A lysine near the end of a target helix stands out in this site, a long, charged side chain beside a run of hydrophobic ones. The target is MobB, the molybdopterin-guanine dinucleotide biosynthesis protein from Bacillaceae, and the binder is a 79-residue minibinder. All structures here are predicted, and each outcome is computed from the modelled interface rather than measured.

Target sequence: MQICQIAGYKNTGKTTLMNQLIHYFSAQNLKVASLKHHGHGGEPDKVRGSDSSKHLESGSLMSGVQGEEQTQLTLQMPFELETLVNLYEKFPLDLLLIEGYKKAHYRKIVLIKNEAEVSLLREISNIIAIGTWDMKWLENQEYPVFDMNHLHKDISALADYIRRDF

Starting binder: MSEKKRKAARKFLKMLLRLGRKLMRKDLREKRQYYRKLRRQGGKGMSIEEIDAKLAQIEKDKKDHEESYKKSMKEADKI

Structure prediction before any mutation:
Amino acid sequence: MQICQIAGYKNTGKTTLMNQLIHYFSAQNLKVASLKHHGHGGEPDKVRGSDSSKHLESGSLMSGVQGEEQTQLTLQMPFELETLVNLYEKFPLDLLLIEGYKKAHYRKIVLIKNEAEVSLLREISNIIAIGTWDMKWLENQEYPVFDMNHLHKDISALADYIRRDF
Amino acid sequence: MSEKKRKAARKFLKMLLRLGRKLMRKDLREKRQYYRKLRRQGGKGMSIEEIDAKLAQIEKDKKDHEESYKKSMKEADKI
């Protein structure tokens, strides 16, 4: 299993890039998994008023929802990123895409919204590319830079670049 | 976290690790069967040397996965 993170501050387009990469790699018949850090404290959003949300609010340690083609399990305890990555690695997966966890040391794409965010590049390890909404902030960078405004045209080239190091 | 919560977390994580191992071994078995069949058919556009390299890589991946699985099971016992 190969691993790539998508890191950046809030509202930089992380989810947009995640979704386009998942779609592109899945269309190539790769077995893609994803993981997201919930970046603003507390717990991930629940389906409001659902029976499973009511079970968890009532104090269940674990709640499950079984559909025809999907199983959901919610466990009220934290796991470290490395524990979750090791779990994913036991499955027959080709790629794990991680949204967030900017302090982790996996290979990553960093998204930069403006000049004030450029300092993040000094705090992040294992950068393979930088995405931005205005190319003028990233002139003379040592890493490849791509324009998020052209993502739909450039997604194949970016995906091939990511896959090159597999 | 209480001892009951830790015990439940260990059991849950171990169950998922066992499921992952089962699915990986199935995937590697299916890949091995594919390349063995291809080899018996004379390669069909892939050289015998390339097929044997793929079969060797599958055996290495199986060994590496088993070692990684055993390590993860031991780490889960520490929760």

The binder's first helix lies along a hydrophobic stretch running from the target's Leu61 and Met77 past Leu87 to Phe91 and Pro92. Its second helix meets that lysine, Lys90. Each design is made from, and compared with, the working design, meaning the best one so far.

## Design 1: L23D

With L23D, the modelled interface deteriorates sharply. Leu23, in the binder's first helix, rests against the target's Phe91 and Pro92, while the aspartate variant cannot be placed reliably. Neither target side chain can compensate a carboxylate for the water it gives up, which probably explains the loss.

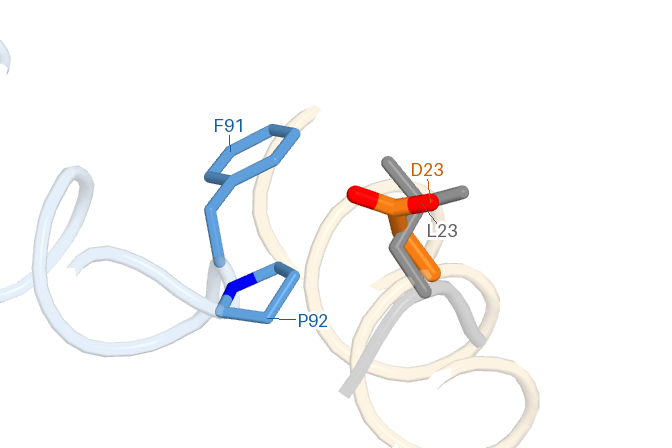
L23D beside the target's Phe91 and Pro92, with the old side chain gray, the new one orange and target residues blue. These views use one predicted model apiece and draw its polar contacts as dashes; some don't hold up in repeat predictions, and the text doesn't count them.

## Design 2: S68V

S68V scores far below the working design. In the binder's second helix, Ser68 hydrogen-bonds to the target's Lys90. Valine has no hydroxyl to offer and is branched close to the backbone. Either feature could be why the prediction no longer settles on a binding mode.

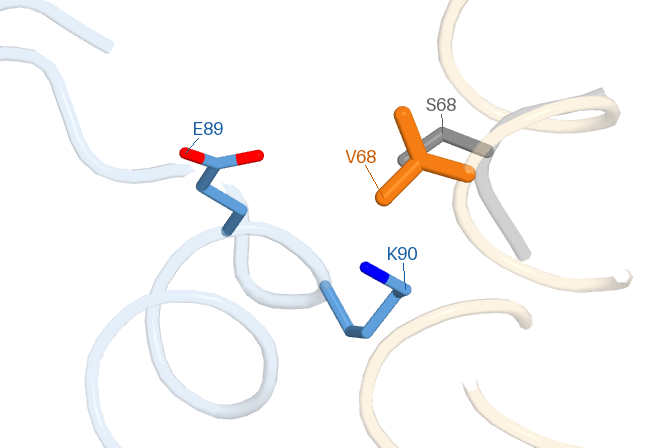
S68V with the target's Glu89 and Lys90.

## Design 3: G20Y

Predicted binding is much weaker with G20Y. The binder's Gly20, in the first helix, only grazes the target's Lys90 and Phe91, and the tyrosine variant has no dependable placement. Sparse contact need not mean spare room: glycine may be what lets the helix lie this close.

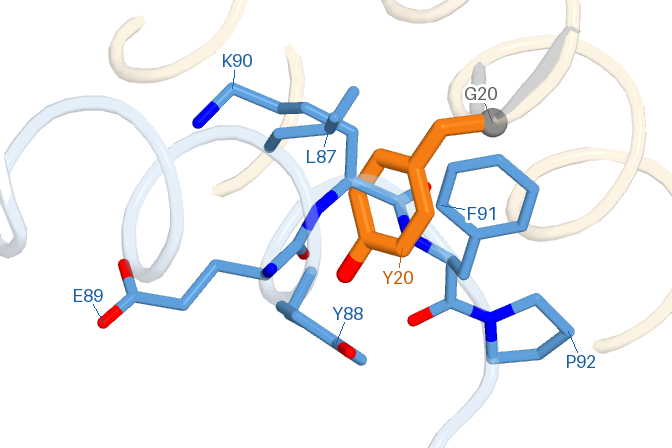
G20Y laid onto the earlier design's pose, with target residues Leu87 through Pro92.

## Design 4: A9W

A9W is predicted to be strongly deleterious. Ala9, early in the binder's first helix, fits against the target's Met77 and Phe79. Tryptophan shares their hydrophobic character, but its double ring is probably too big for a space that suits a methyl group, and the modelled complex becomes uncertain.

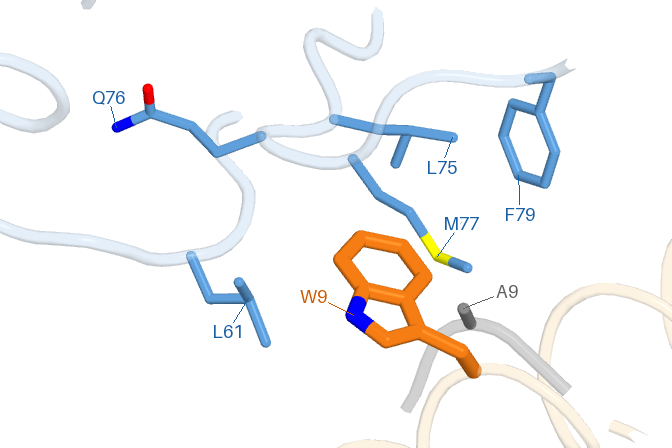
A9W among the target's Leu61, Leu75, Gln76, Met77 and Phe79.

## Design 5: F12R, L19I, L23P

Together, F12R, L19I and L23P rank far worse. All are in the binder's first helix, where Phe12 covers the target's Met62, Leu73 and Leu75, Leu19 meets Phe91, and Leu23 meets Phe91 and Pro92. The variant yields no trustworthy arrangement. Arginine brings charge to a hydrophobic patch and proline tends to break helices, but the effects of the three swaps cannot be separated.

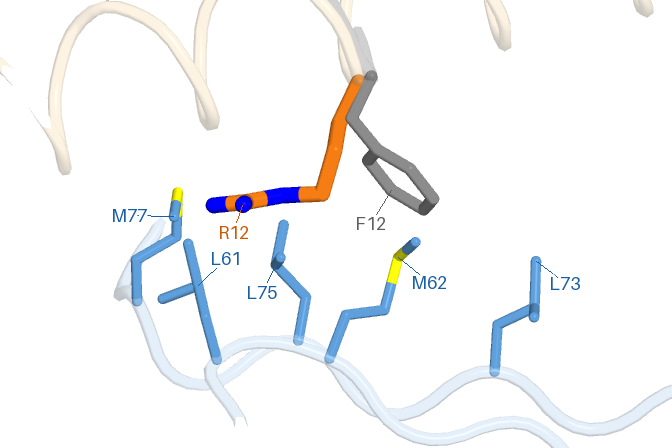
F12R laid onto the earlier design's pose, near the target's Met62, Leu73 and Leu75.

## Design 6: L16A, H65Y, I79V

The modelled interface improves with L16A, H65Y and I79V. In the binder's first helix, Ala16 still reaches the target's Leu87, as leucine did. In the second, Tyr65 takes over from histidine, lying against the target's Lys90 and hydrogen-bonding to its backbone. The binder's last residue, Ile79, brushed the target's Phe79, whereas valine makes no lasting contact.

Elsewhere, the binder's Met1 gains contact with the target's Pro78, and its Lys5 bonds to the backbone of Gln76. Binder Leu13 loses the target's Leu87, and binder Tyr69 loosens from Lys90. This suggests a small reseating of the binder, though no single swap can be credited. All three carry into the working design.

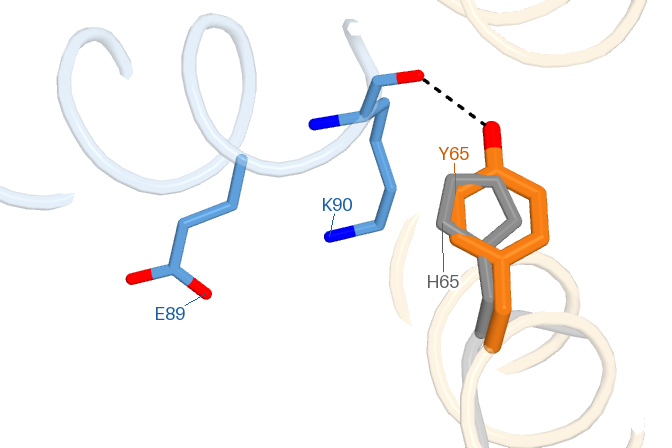
H65Y with the target's Glu89 and Lys90.

## Design 7: Y69I

Y69I scores above the working design. Tyr69, in the binder's second helix, had only glancing contact with the target's Lys90, and isoleucine now nestles against that residue. Lysine has a hydrocarbon stem beneath its charged tip, which a compact aliphatic side chain may fit better from here than a ring does. Ile69 is kept.

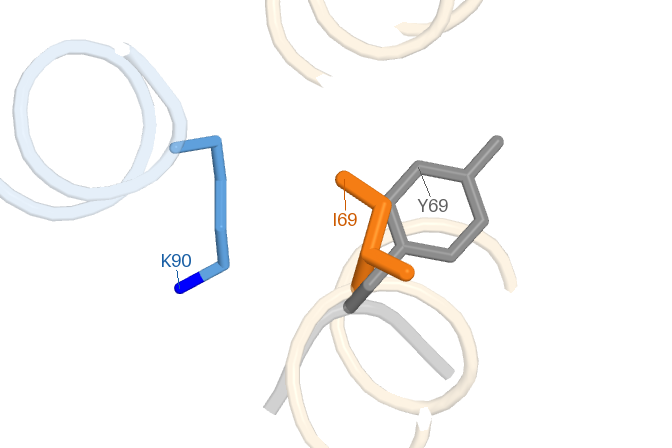
Y69I next to the target's Lys90.

## Design 8: S68Y

S68Y makes predicted binding much weaker. The binder's Ser68 had its hydrogen bond to the target's Lys90, and with tyrosine the docking becomes unreliable. Tyrosine has a hydroxyl too, but holds it much farther out. Taken with S68V, this suggests that the position needs a small side chain with a polar group near the backbone.

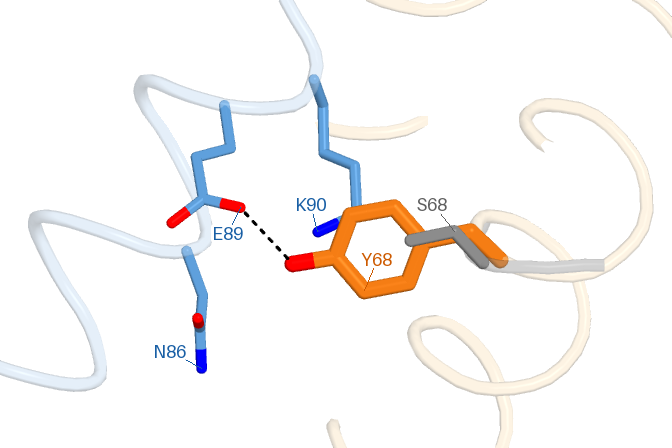
S68Y with the target's Asn86, Glu89 and Lys90.

## Design 9: K5F, L19F, I69L

The combination of K5F, L19F and I69L ranks far worse. The binder's Lys5 lay against the target's Leu61 and bonded to the Gln76 backbone, while Leu19 met Phe91 and Ile69 met Lys90. No clear binding mode survives. Phenylalanine cannot make a side-chain hydrogen bond, and the other swaps reshape existing contacts, so any of them could contribute.

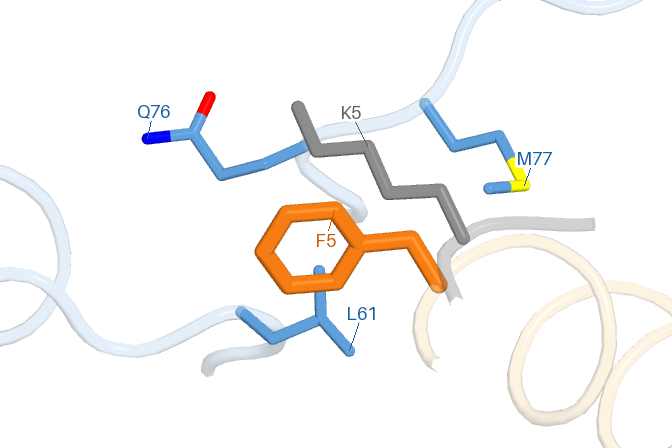
K5F near the target's Leu61, Gln76 and Met77.

## Design 10: G20L

After G20L, the modelled interface deteriorates greatly. The binder's Gly20 skimmed the target's Lys90 and Phe91, and leucine, like tyrosine before it, leaves the binder's placement in doubt. Since an aliphatic and an aromatic side chain fare alike, lack of space is the likeliest cause.

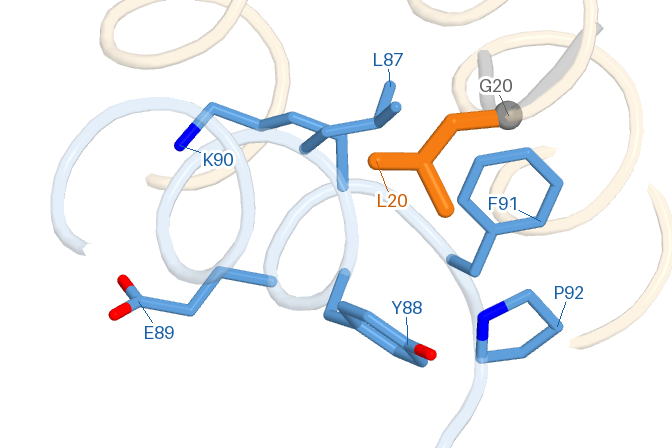
G20L laid onto the earlier design's pose, with target residues Leu87 through Pro92.

## Design 11: L19N, G20R, Y65K

L19N, G20R and Y65K together score far below the working design. Before the swaps, binder Leu19 touched the target's Phe91, Gly20 lay near Lys90 and Phe91, and Tyr65 held Lys90. Afterwards the model finds no convincing complex. The variant makes a hydrophobic contact polar and puts positive charges near a lysine. Bulk at position 20 might be enough alone, given the earlier single swaps, but it is not isolated here.

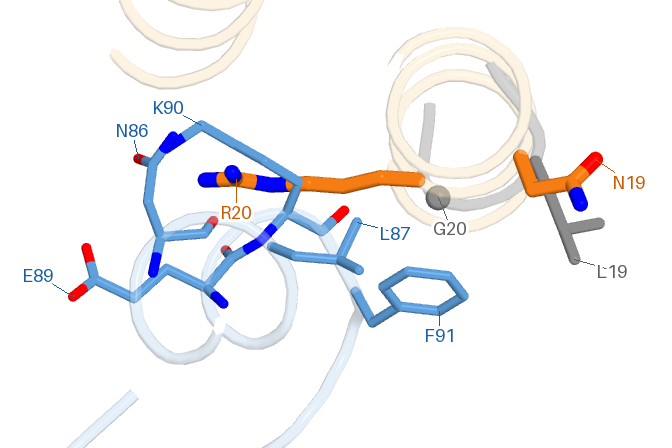
G20R and L19N laid onto the earlier design's pose, near the target's Leu87, Lys90 and Phe91.

## Design 12: M24V

M24V is predicted to be highly deleterious. Met24, in the binder's first helix, lies against the target's Phe91 and Pro92, and valine touches the same residues, so the contacts do not explain the drop. Possibly a long, flexible chain follows this loop better than a short, branched one, which is also less at home in a helix.

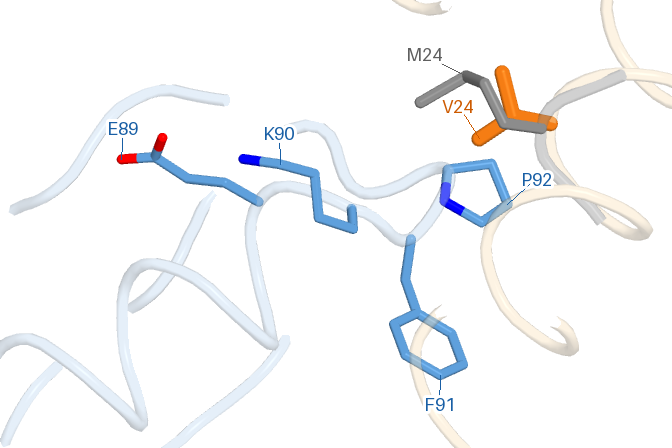
M24V with the target's Glu89, Lys90, Phe91 and Pro92.

## Design 13: L19V, R21K, Y65F

With L19V, R21K and Y65F, the design ranks worse. Binder Val19 keeps leucine's contact with the target's Phe91, and Lys21, also in the first helix, stays as marginal to Lys90 as arginine was. Phe65 still leans on Lys90 but lacks the hydroxyl that bonded to its backbone. That lost bond is a plausible cause, although the other swaps may share responsibility.

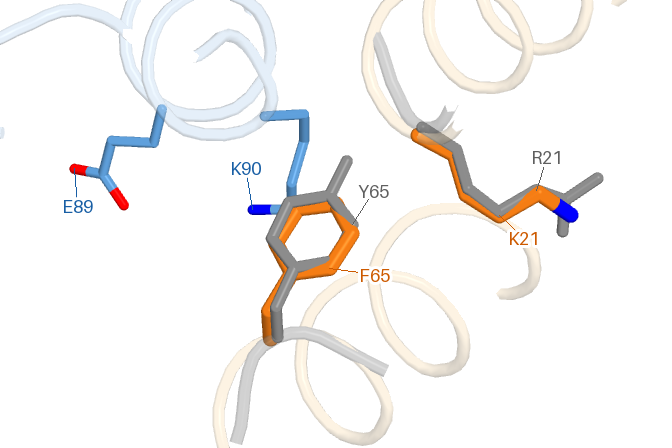
Y65F and R21K near the target's Glu89 and Lys90.

## Design 14: M24R

Predicted binding is weaker with M24R, though the fall is smaller than with valine. Binder Arg24 keeps methionine's contact with the target's Pro92, gives up the nonpolar contact with Phe91, and hydrogen-bonds to the backbones of Glu89 and Phe91. The new bonds apparently do not repay the change. Both results fit a preference for a long, unbranched, nonpolar side chain.

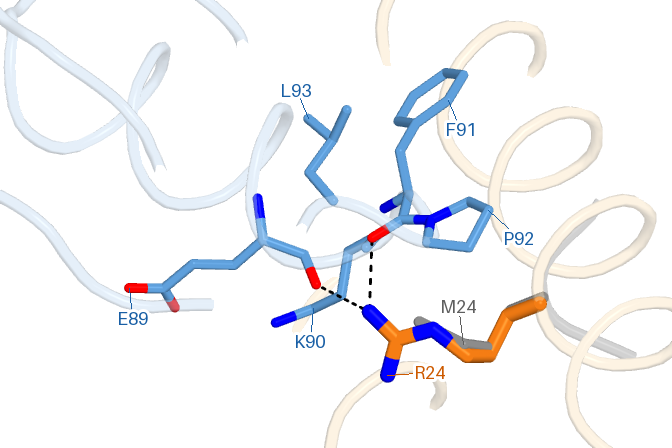
M24R with target residues Glu89 through Leu93.

## Design 15: L17W

L17W scores far below the working design. Leu17, in the binder's first helix, sits against the target's Leu87 and Lys90. Tryptophan reaches both as well, but the neighbouring binder residue Ala16 loses its contact with Leu87. The large indole may prop the helix away from the surface.

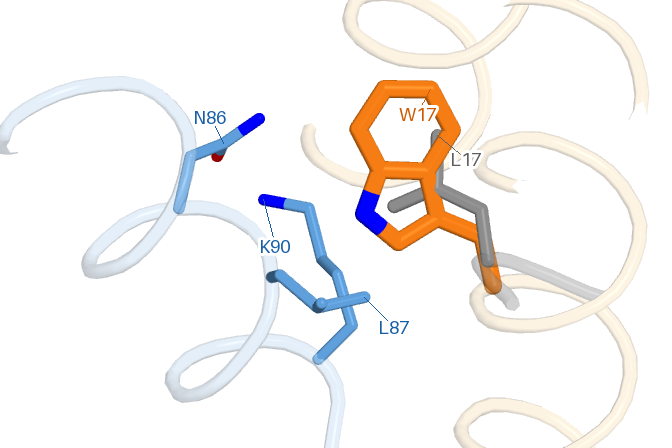
L17W with the target's Asn86, Leu87 and Lys90.

## Design 16: A9L

The modelled interface deteriorates with A9L. In the working design, binder Ala9 touches the target's Phe79. Leucine adds Met77, and binder Phe12 gains Met62, but Lys5 loses its bond to the target's Gln76 backbone and Leu13 loses Phe79. Extra bulk seems to shift this end of the helix, in keeping with the larger loss seen for tryptophan.

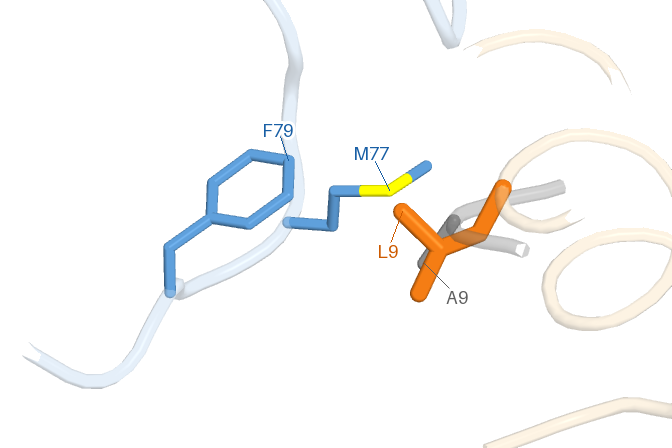
A9L against the target's Met77 and Phe79.

## Design 17: L17F

L17F is predicted to be beneficial. Binder Phe17 meets the target's Leu87 and Lys90, just as leucine did, so the contacts alone do not account for the gain. A single flat ring may cover the leucine and the lysine stem more fully, without the displacement that tryptophan seemed to cause. Phe17 joins the working design.

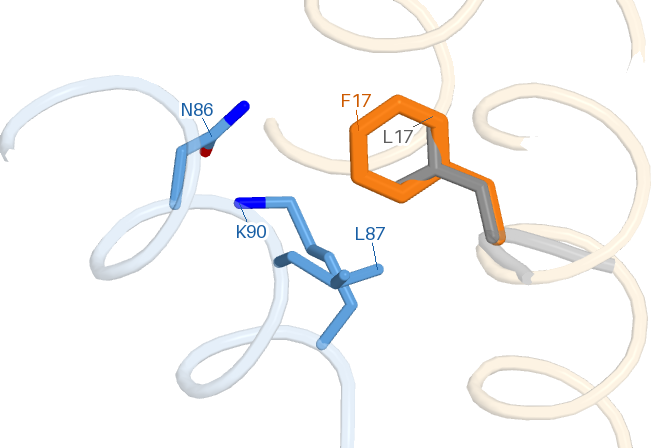
L17F with the target's Asn86, Leu87 and Lys90.

## Design 18: A8E

A8E ranks far worse than the working design. Ala8, in the binder's first helix, has only faint contact with the target's Leu61 and Met77, while glutamate presses against Leu61. The closer contact brings a carboxylate to a hydrophobic surface, where it probably loses water without finding a partner.

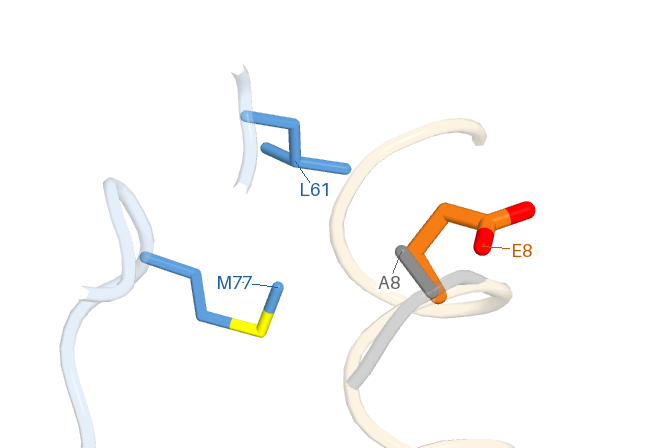
A8E beside the target's Leu61 and Met77.

## The resulting binder

Design 17 is the best overall, carrying L16A, L17F, H65Y, Y69I and I79V. It scores far above the starting binder, and its interface is predicted with confidence.

Final binder: MSEKKRKAARKFLKMAFRLGRKLMRKDLREKRQYYRKLRRQGGKGMSIEEIDAKLAQIEKDKKDYEESIKKSMKEADKV

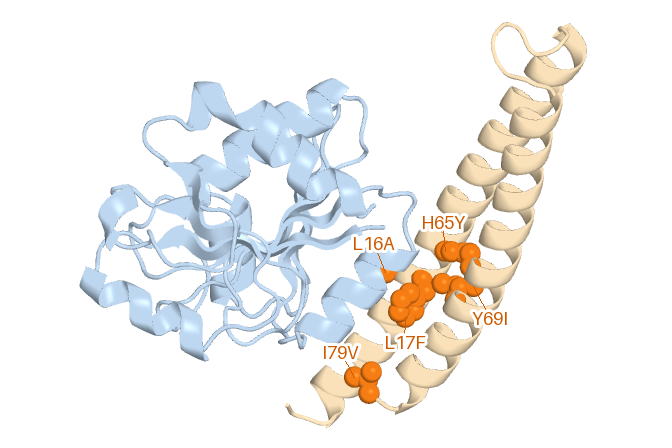
The whole final complex, with the target pale blue, the binder pale orange and the side chains that differ from the start as orange spheres.

## What the predictions favor

Along the first helix, the predictions favor hydrophobic side chains of well-matched size. Binder Phe12 covers the target's Met62, Leu75 and Phe79, Leu13 meets Phe79 and Thr83, and Ala16 and Phe17 meet Leu87. Leu19, Leu23 and Met24 gather around Phe91, with the last two also reaching Pro92. Position 17 does best with phenylalanine and position 24 with methionine, while position 20 favors glycine and positions 8 and 9 alanine. At the edges, binder Lys5 bonds to the target's Gln76 backbone and Asp27 forms a salt bridge with Lys31, though neither was tested alone.

The target's Lys90 is best met with both nonpolar and polar groups. Binder Phe17, Tyr65 and Ile69 lie against it, Tyr65 bonds to its backbone, and Ser68 and Ser72 hydrogen-bond to it, with Ser72 also reaching the target's Asn86.

The predictions disfavor charge at binder positions 8, 23 and 24, added bulk at 9 and 20, tryptophan at 17, valine at 24, and the loss of the small serine hydroxyl at 68. On this surface, a swap that adds contacts can still weaken predicted binding.